# Mutations in a nanobody directed at ribosomal protein uL23

Target, large ribosomal subunit protein uL23 from an Anaerolineae bacterium: MNIYDVILRPITTEKVYRLRPEGKYAFEVAPKANKHEVKAAVEKAFEVNVVAVNMINIPPKRRRVGRRWIVSQPQRRKAIVKLAAGQSIRALETA

Starting nanobody (VHH): QVQLQESGGGLVQPGGSLRLSCAASGRFSSITYASWFRQAPGKEREFVAVAVRRFGRTFYADSVQGRFTVSRDDAKNTVYLQMNSLKPEDTAVYYCAIEVRDDDGEDPYYWGQGTQVTVSS

This is the structural model for those sequences.
């Protein structure tokens, strides 16, 4: 997969923000991205060292419309990355 | 030293648009990151958007995805935030934050003083 297409957006919810003291940042990533591609993309984009990646799959949701089912939310993939000690992504820090 | 001048805020109706500007002046070789943050009354400052020069990508918070666009004019050392389809929830003081590469190879990081955006009927 093209490294520039791996990261879709940073996740900036309150629960993700609480991970920042542990050196962890969360991203929504391409549904087919693997952890090795995520590591490479984050390191290249933000010039940091990633020491761990946890992948999280969000299964698609379906809902009923009349007598049929449709996909209301496609599969999504999230990644939580841990940076090397002392590193941060200042572009995403609020202070 | 680098100074940031933010502009473009104001009062706007729901569904309206504003364009914020953040002009960087001083001695530096390039802007490496340009980010926008916002802080609503009584809330923590939150991330809005970032433009990453080396990666050639912009990234947005979920709450503004599809409505806000970050752009850059490197000749003017200015970063813009185009805000469309504004909602009352977008009411906040907006801050730009810029990391530059200086002449000494350092990467200093600067904050603007903020500009008020108010979305109300």
């Amino acid at each position: 997969m093209n490294i520039y297409d791996v990261i879709l957006r940073p996740i900036t919810t309150e629960k993700v923000y609480r991970l920042r003291p542990e050196g962890k940042y969360a991203f929504e990533v391409a549904p087919k991205a693997n952890k090795h591609e995520v590591k490479a993309a984050v390191e290249k984009a933000f010039e940091v060292n990633v020491v761990a990646v946890n992948m999280i799959n969000i299964p698609p949701k379906r809902r009923r419309v009349g007598r049929r089912w449709i996909v209301s939310q496609p599969q999504r993939r999230k990644a939580i990355v841990k940076l090397a000690a002392g590193q941060s992504i200042r572009a995403l820090e609020t202070a | 030293q680098v100074q940031l001048q933010e502009s473009g805020g104001g009062l706007v109706q729901p569904g309206g648009s504003l364009r914020l500007s953040c002009a960087a002046s001083g001695r530096f070789s390039s802007i490496t990151y340009a980010s926008w943050f916002r802080q609503a009354p009584g809330k923590e400052r939150e991330f809005v958007a970032v433009a990453v020069r080396r990666f050639g990508r912009t990234f947005y918070a979920d709450s503004v995805q599809g409505r806000f666009t970050v752009s850059r004019d490197d000749a003017k050392n200015t970063v813009y935030l185009q805000m469309n389809s504004l909602k009352p929830e977008d009411t906040a003081v907006y801050y730009c934050a810029i990391e530059v590469r200086d002449d000494d190879g350092e990467d200093p990081y600067y904050w603007g003083q903020g500009t008020q955006v108010t979305v109300s009927s």

The site combined a nonpolar patch of the target (Ile7, Pro10, Phe46, Ala91, Leu92) with its Tyr4 and charged residues including Arg9, Glu47 and Arg90. The nanobody engaged it through both its framework and its binding loops, CDR1 to CDR3. Numbering is sequential along each chain and follows no antibody scheme. All structures and binding effects, however plausible, were computed rather than measured.

## Round 1: T32K+R54Y

In the starting binder, Thr32 (CDR1) had no steady contact, and Arg54 (CDR2) formed a salt bridge with target Glu47. T32K+R54Y was predicted to boost binding and became the running best. Tyr54 lay against target Lys44, while binder Arg53 took over the bridge and Lys32 grazed Glu47. The pair may have added aromatic packing while preserving charge pairing.

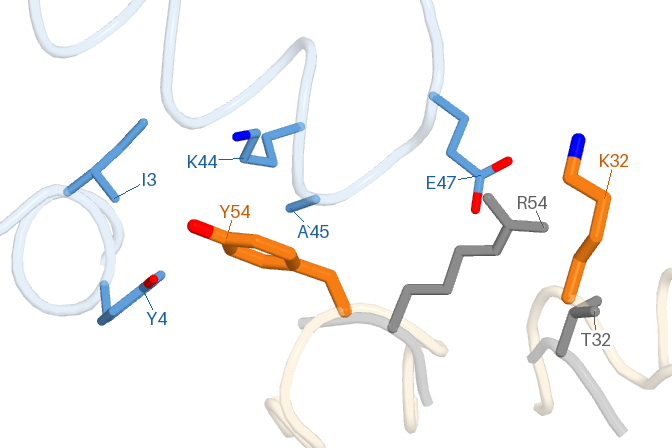
R54Y and T32K (old side chains gray, new orange) with target Ile3, Tyr4, Lys44, Ala45 and Glu47 (blue). Only one of the repeated predictions is pictured each time, with dashes for its possible hydrogen bonds; the text goes by what most predictions agree on, which may be fewer bonds.

## Round 2: S35M+E99Q

Binder Ser35 (CDR1) hydrogen-bonded to the backbone of target Ala91, and Glu99 (CDR3) paired with target Arg90. S35M+E99Q was predicted to diminish binding sharply relative to the running best. No reliable complex emerged, possibly because methionine lacks the hydroxyl and glutamine the charge.

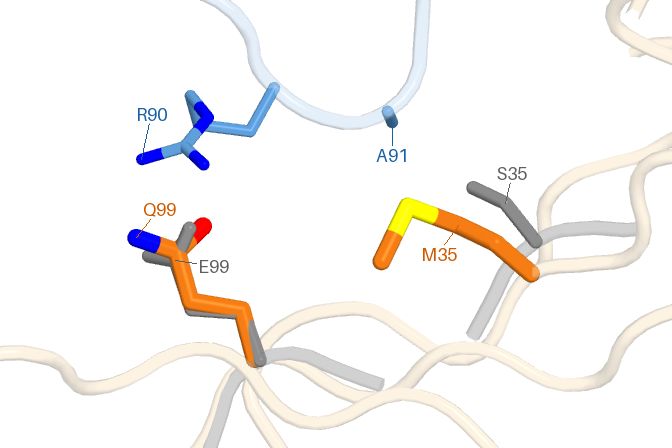
S35M and E99Q with target Arg90 and Ala91.

## Round 3: F59M+E99F

These mutations replaced Phe59 (CDR2), which rested on target Ile7, Pro10 and Phe46, and Glu99, the partner of target Arg90. They were predicted to be very harmful, and the binder's placement became uncertain. Loss of the ring at 59, the charge at 99 or both could have been responsible.

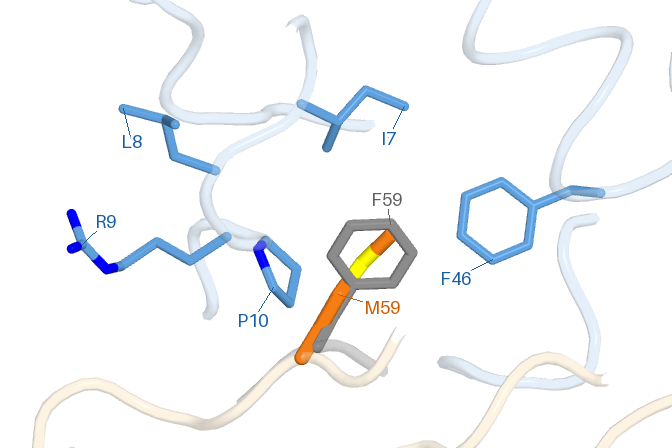
F59M with target Ile7, Pro10 and Phe46.

## Round 4: S35L+Y109G

Binder Ser35 bonded to target Ala91, while Tyr109 (CDR3) lay against target Arg90 and hydrogen-bonded to its backbone. S35L+Y109G was predicted to diminish binding greatly, with no dependable pose. Neither replacement can form a side-chain hydrogen bond, which may have loosened the hold on this stretch.

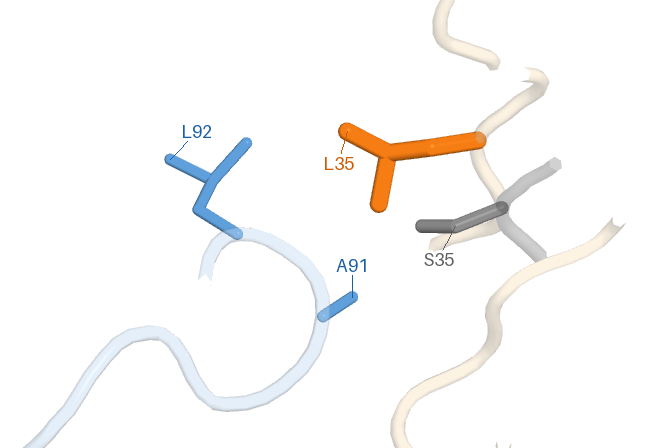
S35L with target Ala91 and Leu92.

## Round 5: V50W+V52K

In CDR2, Val50 brushed target Ala91 and Val52 sat against target Phe46. Mutation to tryptophan and lysine, respectively, was predicted to be severely harmful. The binder could not be placed reliably, perhaps because the pair forced bulk and charge into a snug nonpolar region.

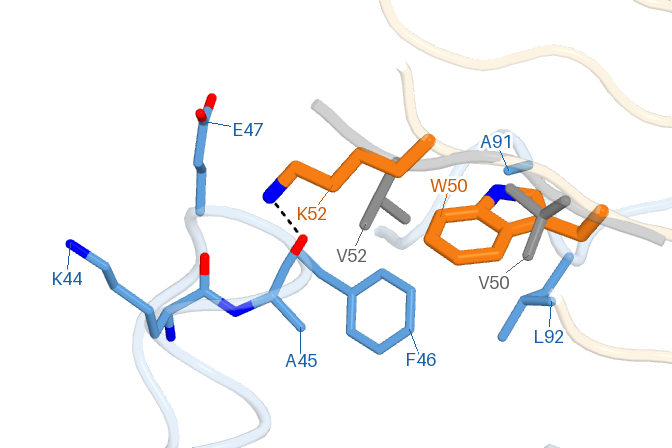
V52K and V50W with target Phe46, Glu47, Ala91 and Leu92.

## Round 6: S35F+Y54R

S35F replaced the serine bonded to target Ala91, and Y54R restored arginine where tyrosine had met target Lys44. Predicted binding was much diminished, and the pose was uncertain. Phenylalanine may have crowded the target backbone, although the reversion could also have contributed.

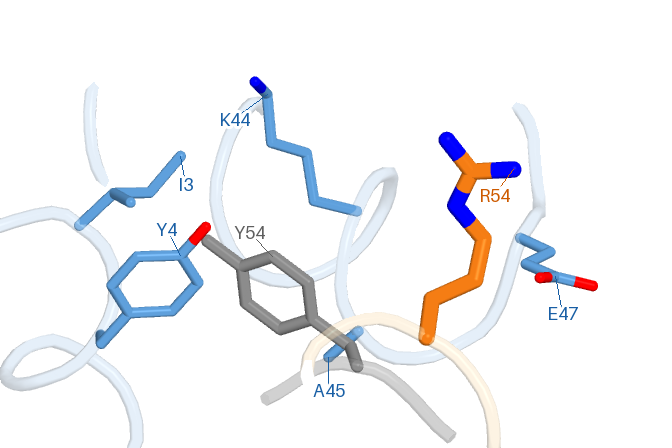
Y54R with target Tyr4, Lys44, Ala45 and Glu47.

## Round 7: Y54T+F59R

Binder Tyr54 contacted target Lys44, and Phe59 covered target Ile7, Pro10 and Phe46. Exchanging these rings for threonine and arginine was predicted to be highly harmful. No trustworthy arrangement was found, plausibly because packing surface was removed and a charge faced nonpolar residues.

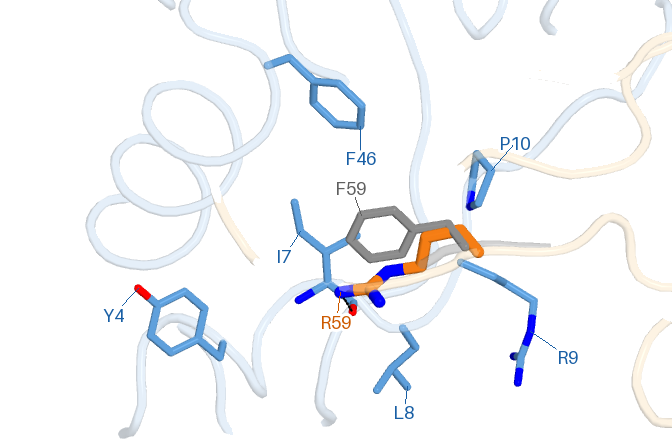
F59R with target Ile7, Arg9, Pro10 and Phe46.

## Round 8: K32S

Binder Lys32 only grazed target Glu47. K32S was predicted to diminish binding. Serine made no steady contact, although binder Arg101 gained a salt bridge to Glu47. This single mutation suggested that even a loosely placed lysine was useful near that acid.

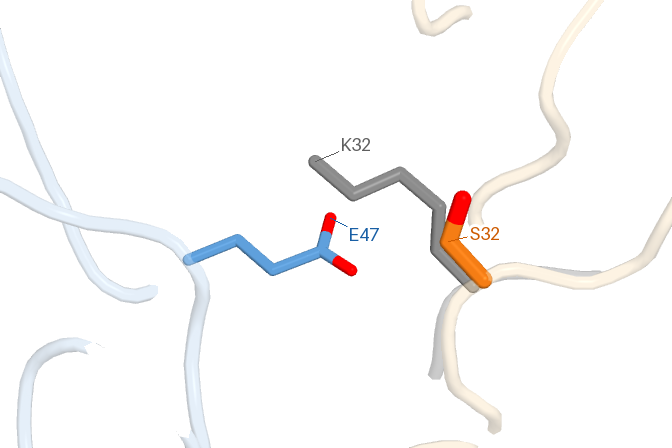
K32S with target Glu47.

## Round 9: F55Y+Y109E

Binder Phe55 (CDR2) leaned on target Tyr4, and Tyr109 on target Arg90. Together, F55Y and Y109E were predicted to be very harmful, leaving no reliable pose. An acid at 109 might seem suited to arginine, but it may have been a poor substitute for tyrosine's broad ring.

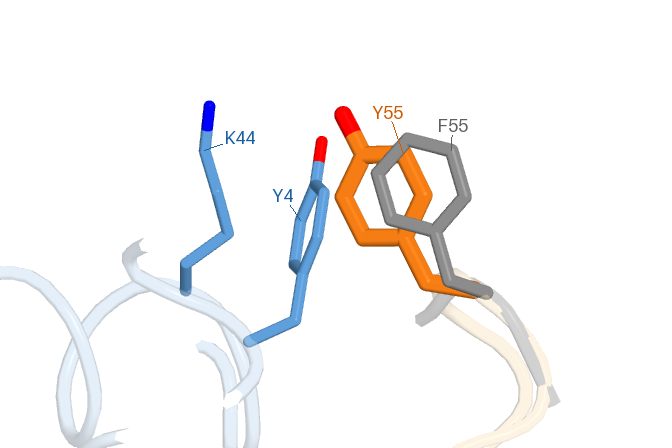
F55Y, laid onto the earlier design's pose, with target Tyr4 and Lys44.

## Round 10: S35P+Y109G

Binder Ser35 and Tyr109 hydrogen-bonded to the target backbone at Ala91 and Arg90, respectively. With proline and glycine in their places, predicted binding diminished steeply and the docking was unresolved. Besides removing both hydroxyls, the pair may have disturbed the nanobody's own backbone.

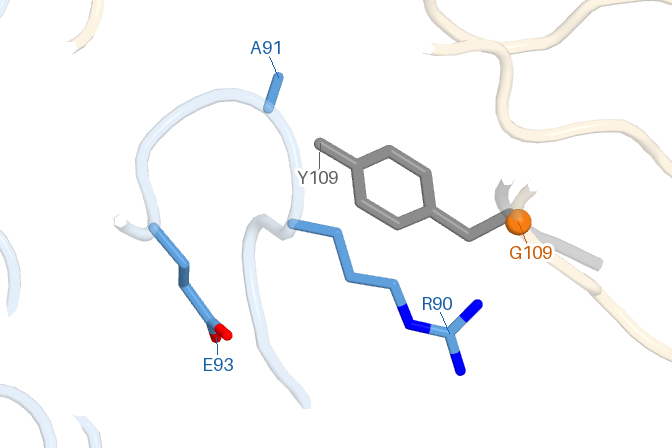
Y109G with target Arg90, Ala91 and Glu93.

## Round 11: K32E+V52F

K32E reversed the binder charge beside target Glu47, and V52F enlarged the residue touching target Phe46. The combination was predicted to be strongly harmful. No dependable complex was obtained, so charge repulsion and crowding remained only possible explanations.

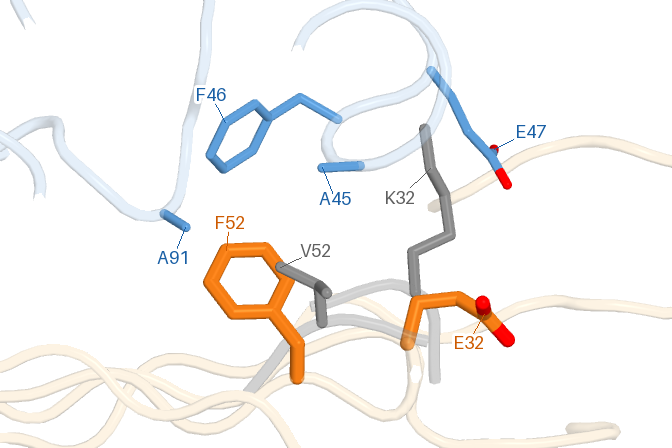
V52F and K32E with target Ala45, Phe46, Glu47 and Ala91.

## Round 12: E99D

E99D shortened the binder acid paired with target Arg90. It was predicted to be harmless but offered no clear gain, so the running best kept Glu99. Asp99 preserved the salt bridge, and binder Tyr54 picked up target Ile3. Either length of acid apparently served.

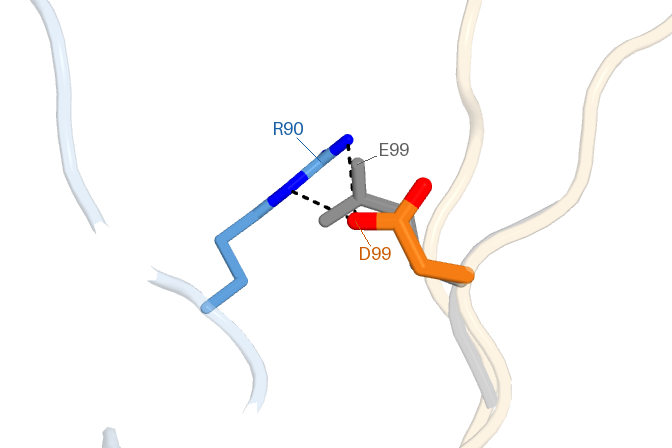
E99D with target Arg90.

## Round 13: Y33W

Binder Tyr33 (CDR1) touched target Phe46 and Ala91 and hydrogen-bonded to the Phe46 backbone. Y33W was predicted to be helpful and joined T32K+R54Y in the running best. Trp33 gave up that bond and lay against target Arg90 and Ala91, while binder Phe59 and Asp62 gained packing with target Ala45 and Arg9, respectively. The larger ring's fit probably outweighed the lost bond.

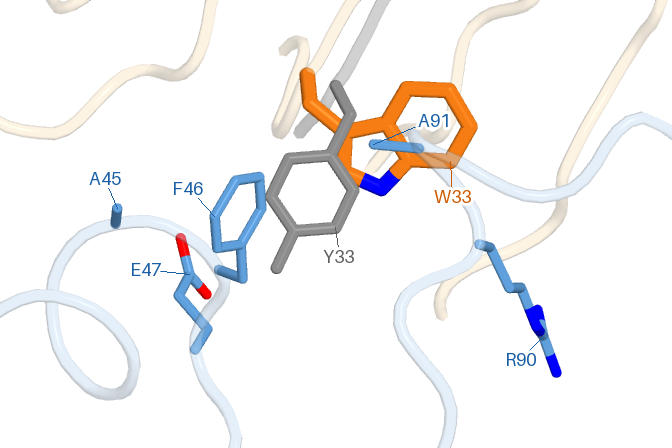
Y33W with target Phe46, Arg90 and Ala91.

## Round 14: S35V+F59I

Binder Ser35 still bonded to target Ala91, and Phe59 now touched target Ile7, Ala45 and Phe46. S35V+F59I was predicted to diminish binding greatly, and no pose was convincing. Branched aliphatic side chains may have been unable to stand in for a small hydroxyl or a flat ring.

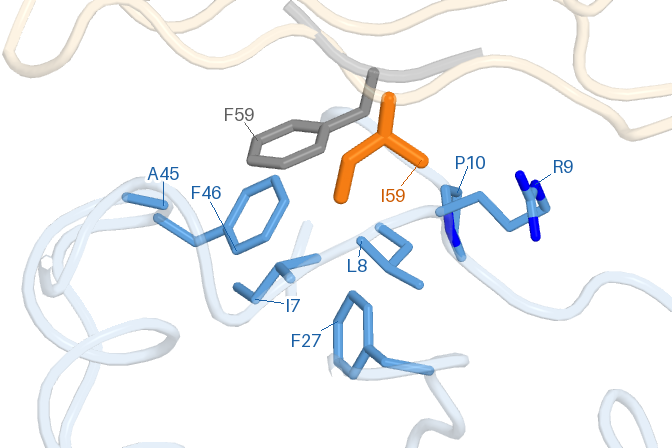
F59I, laid onto the earlier design's pose, with target Ile7, Pro10, Ala45 and Phe46.

## Round 15: F55L+F59D

Binder Phe55 met target Tyr4, while Phe59 lay on target Ile7, Ala45 and Phe46. Leucine and aspartate at these positions were predicted to be very harmful. Leu55 retained Tyr4, but Asp59 touched only target Pro10, and binder Arg57 gained packing with Ile7. Poorer coverage of the nonpolar patch was a likely cause, though neither mutation was isolated.

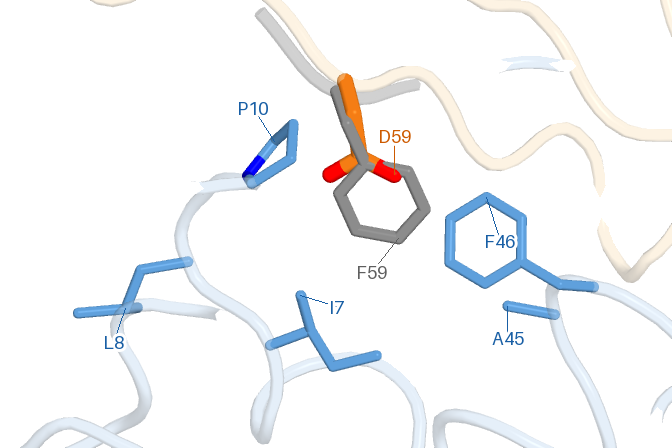
F59D with target Ile7, Pro10, Ala45 and Phe46.

## Round 16: F55Y+G56N

In CDR2, Phe55 rested on target Tyr4 and Gly56 had no steady contact. F55Y+G56N was predicted to boost binding and was carried into the running best. Tyr55 kept Tyr4, Asn56 found no steady partner, and binder Phe59 lost target Ala45, so the contacts did not explain the gain. The tolerance of Tyr55 here cast suspicion on Y109E in round 9, although the backgrounds differed.

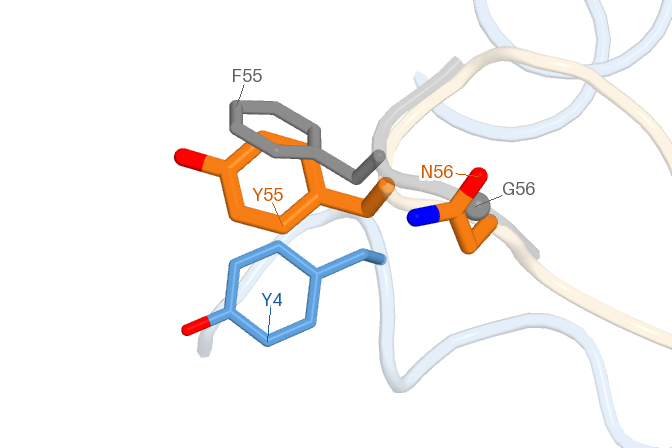
F55Y and G56N with target Tyr4.

## Round 17: E99T

By this stage, binder Glu99 no longer contacted the target steadily. E99T was predicted to diminish binding sharply and was not kept. Thr99 skimmed target Arg90, and binder Trp33 gained target Phe46. These contacts did not account for the loss; the acid may have supplied longer-range attraction or supported the shape of CDR3.

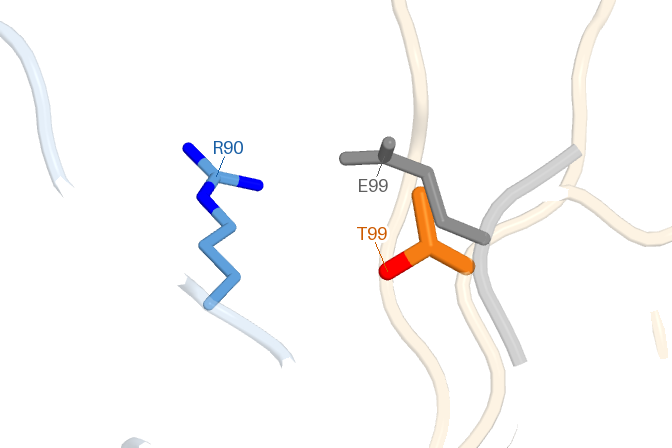
E99T with target Arg90.

## The design carrying T32K+Y33W+R54Y+F55Y+G56N

The best design overall came from round 16: QVQLQESGGGLVQPGGSLRLSCAASGRFSSIKWASWFRQAPGKEREFVAVAVRYYNRTFYADSVQGRFTVSRDDAKNTVYLQMNSLKPEDTAVYYCAIEVRDDDGEDPYYWGQGTQVTVSS

Together, its mutations were predicted to boost binding greatly over the start, and its interface was modelled with confidence.

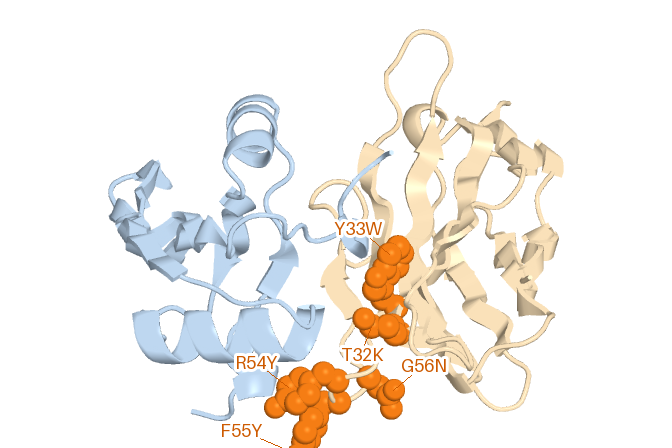
The final complex, with the target pale blue, the binder pale orange and side chains differing from the start as orange spheres.

## What the predictions favored against uL23

The predictions favored aromatic binder residues across the site: Trp33 on target Arg90 and Ala91, Tyr54 and Tyr55 around target Tyr4, Phe59 on target Ile7, Pro10 and Phe46, and Tyr109 on target Arg90. Framework Phe37, Phe47 and Trp111 added packing but were never varied, nor was binder Arg57, which hydrogen-bonded to the target backbone.

Among these rings, the best design kept compact side chains: Ser35 bonded to target Ala91, Val52 against target Phe46, and Val50. Complementary charge was also favored, with binder Lys32 and Arg53 both bridging to target Glu47 in the final model, and an acid at binder position 99 near target Arg90.

The clearest things to avoid were serine at binder position 32 and threonine at 99, each predicted to be harmful alone. The predictions also disfavored enlarging binder residues 35, 50 or 52 and removing the rings at 59 or 109, although that evidence came entirely from paired mutations.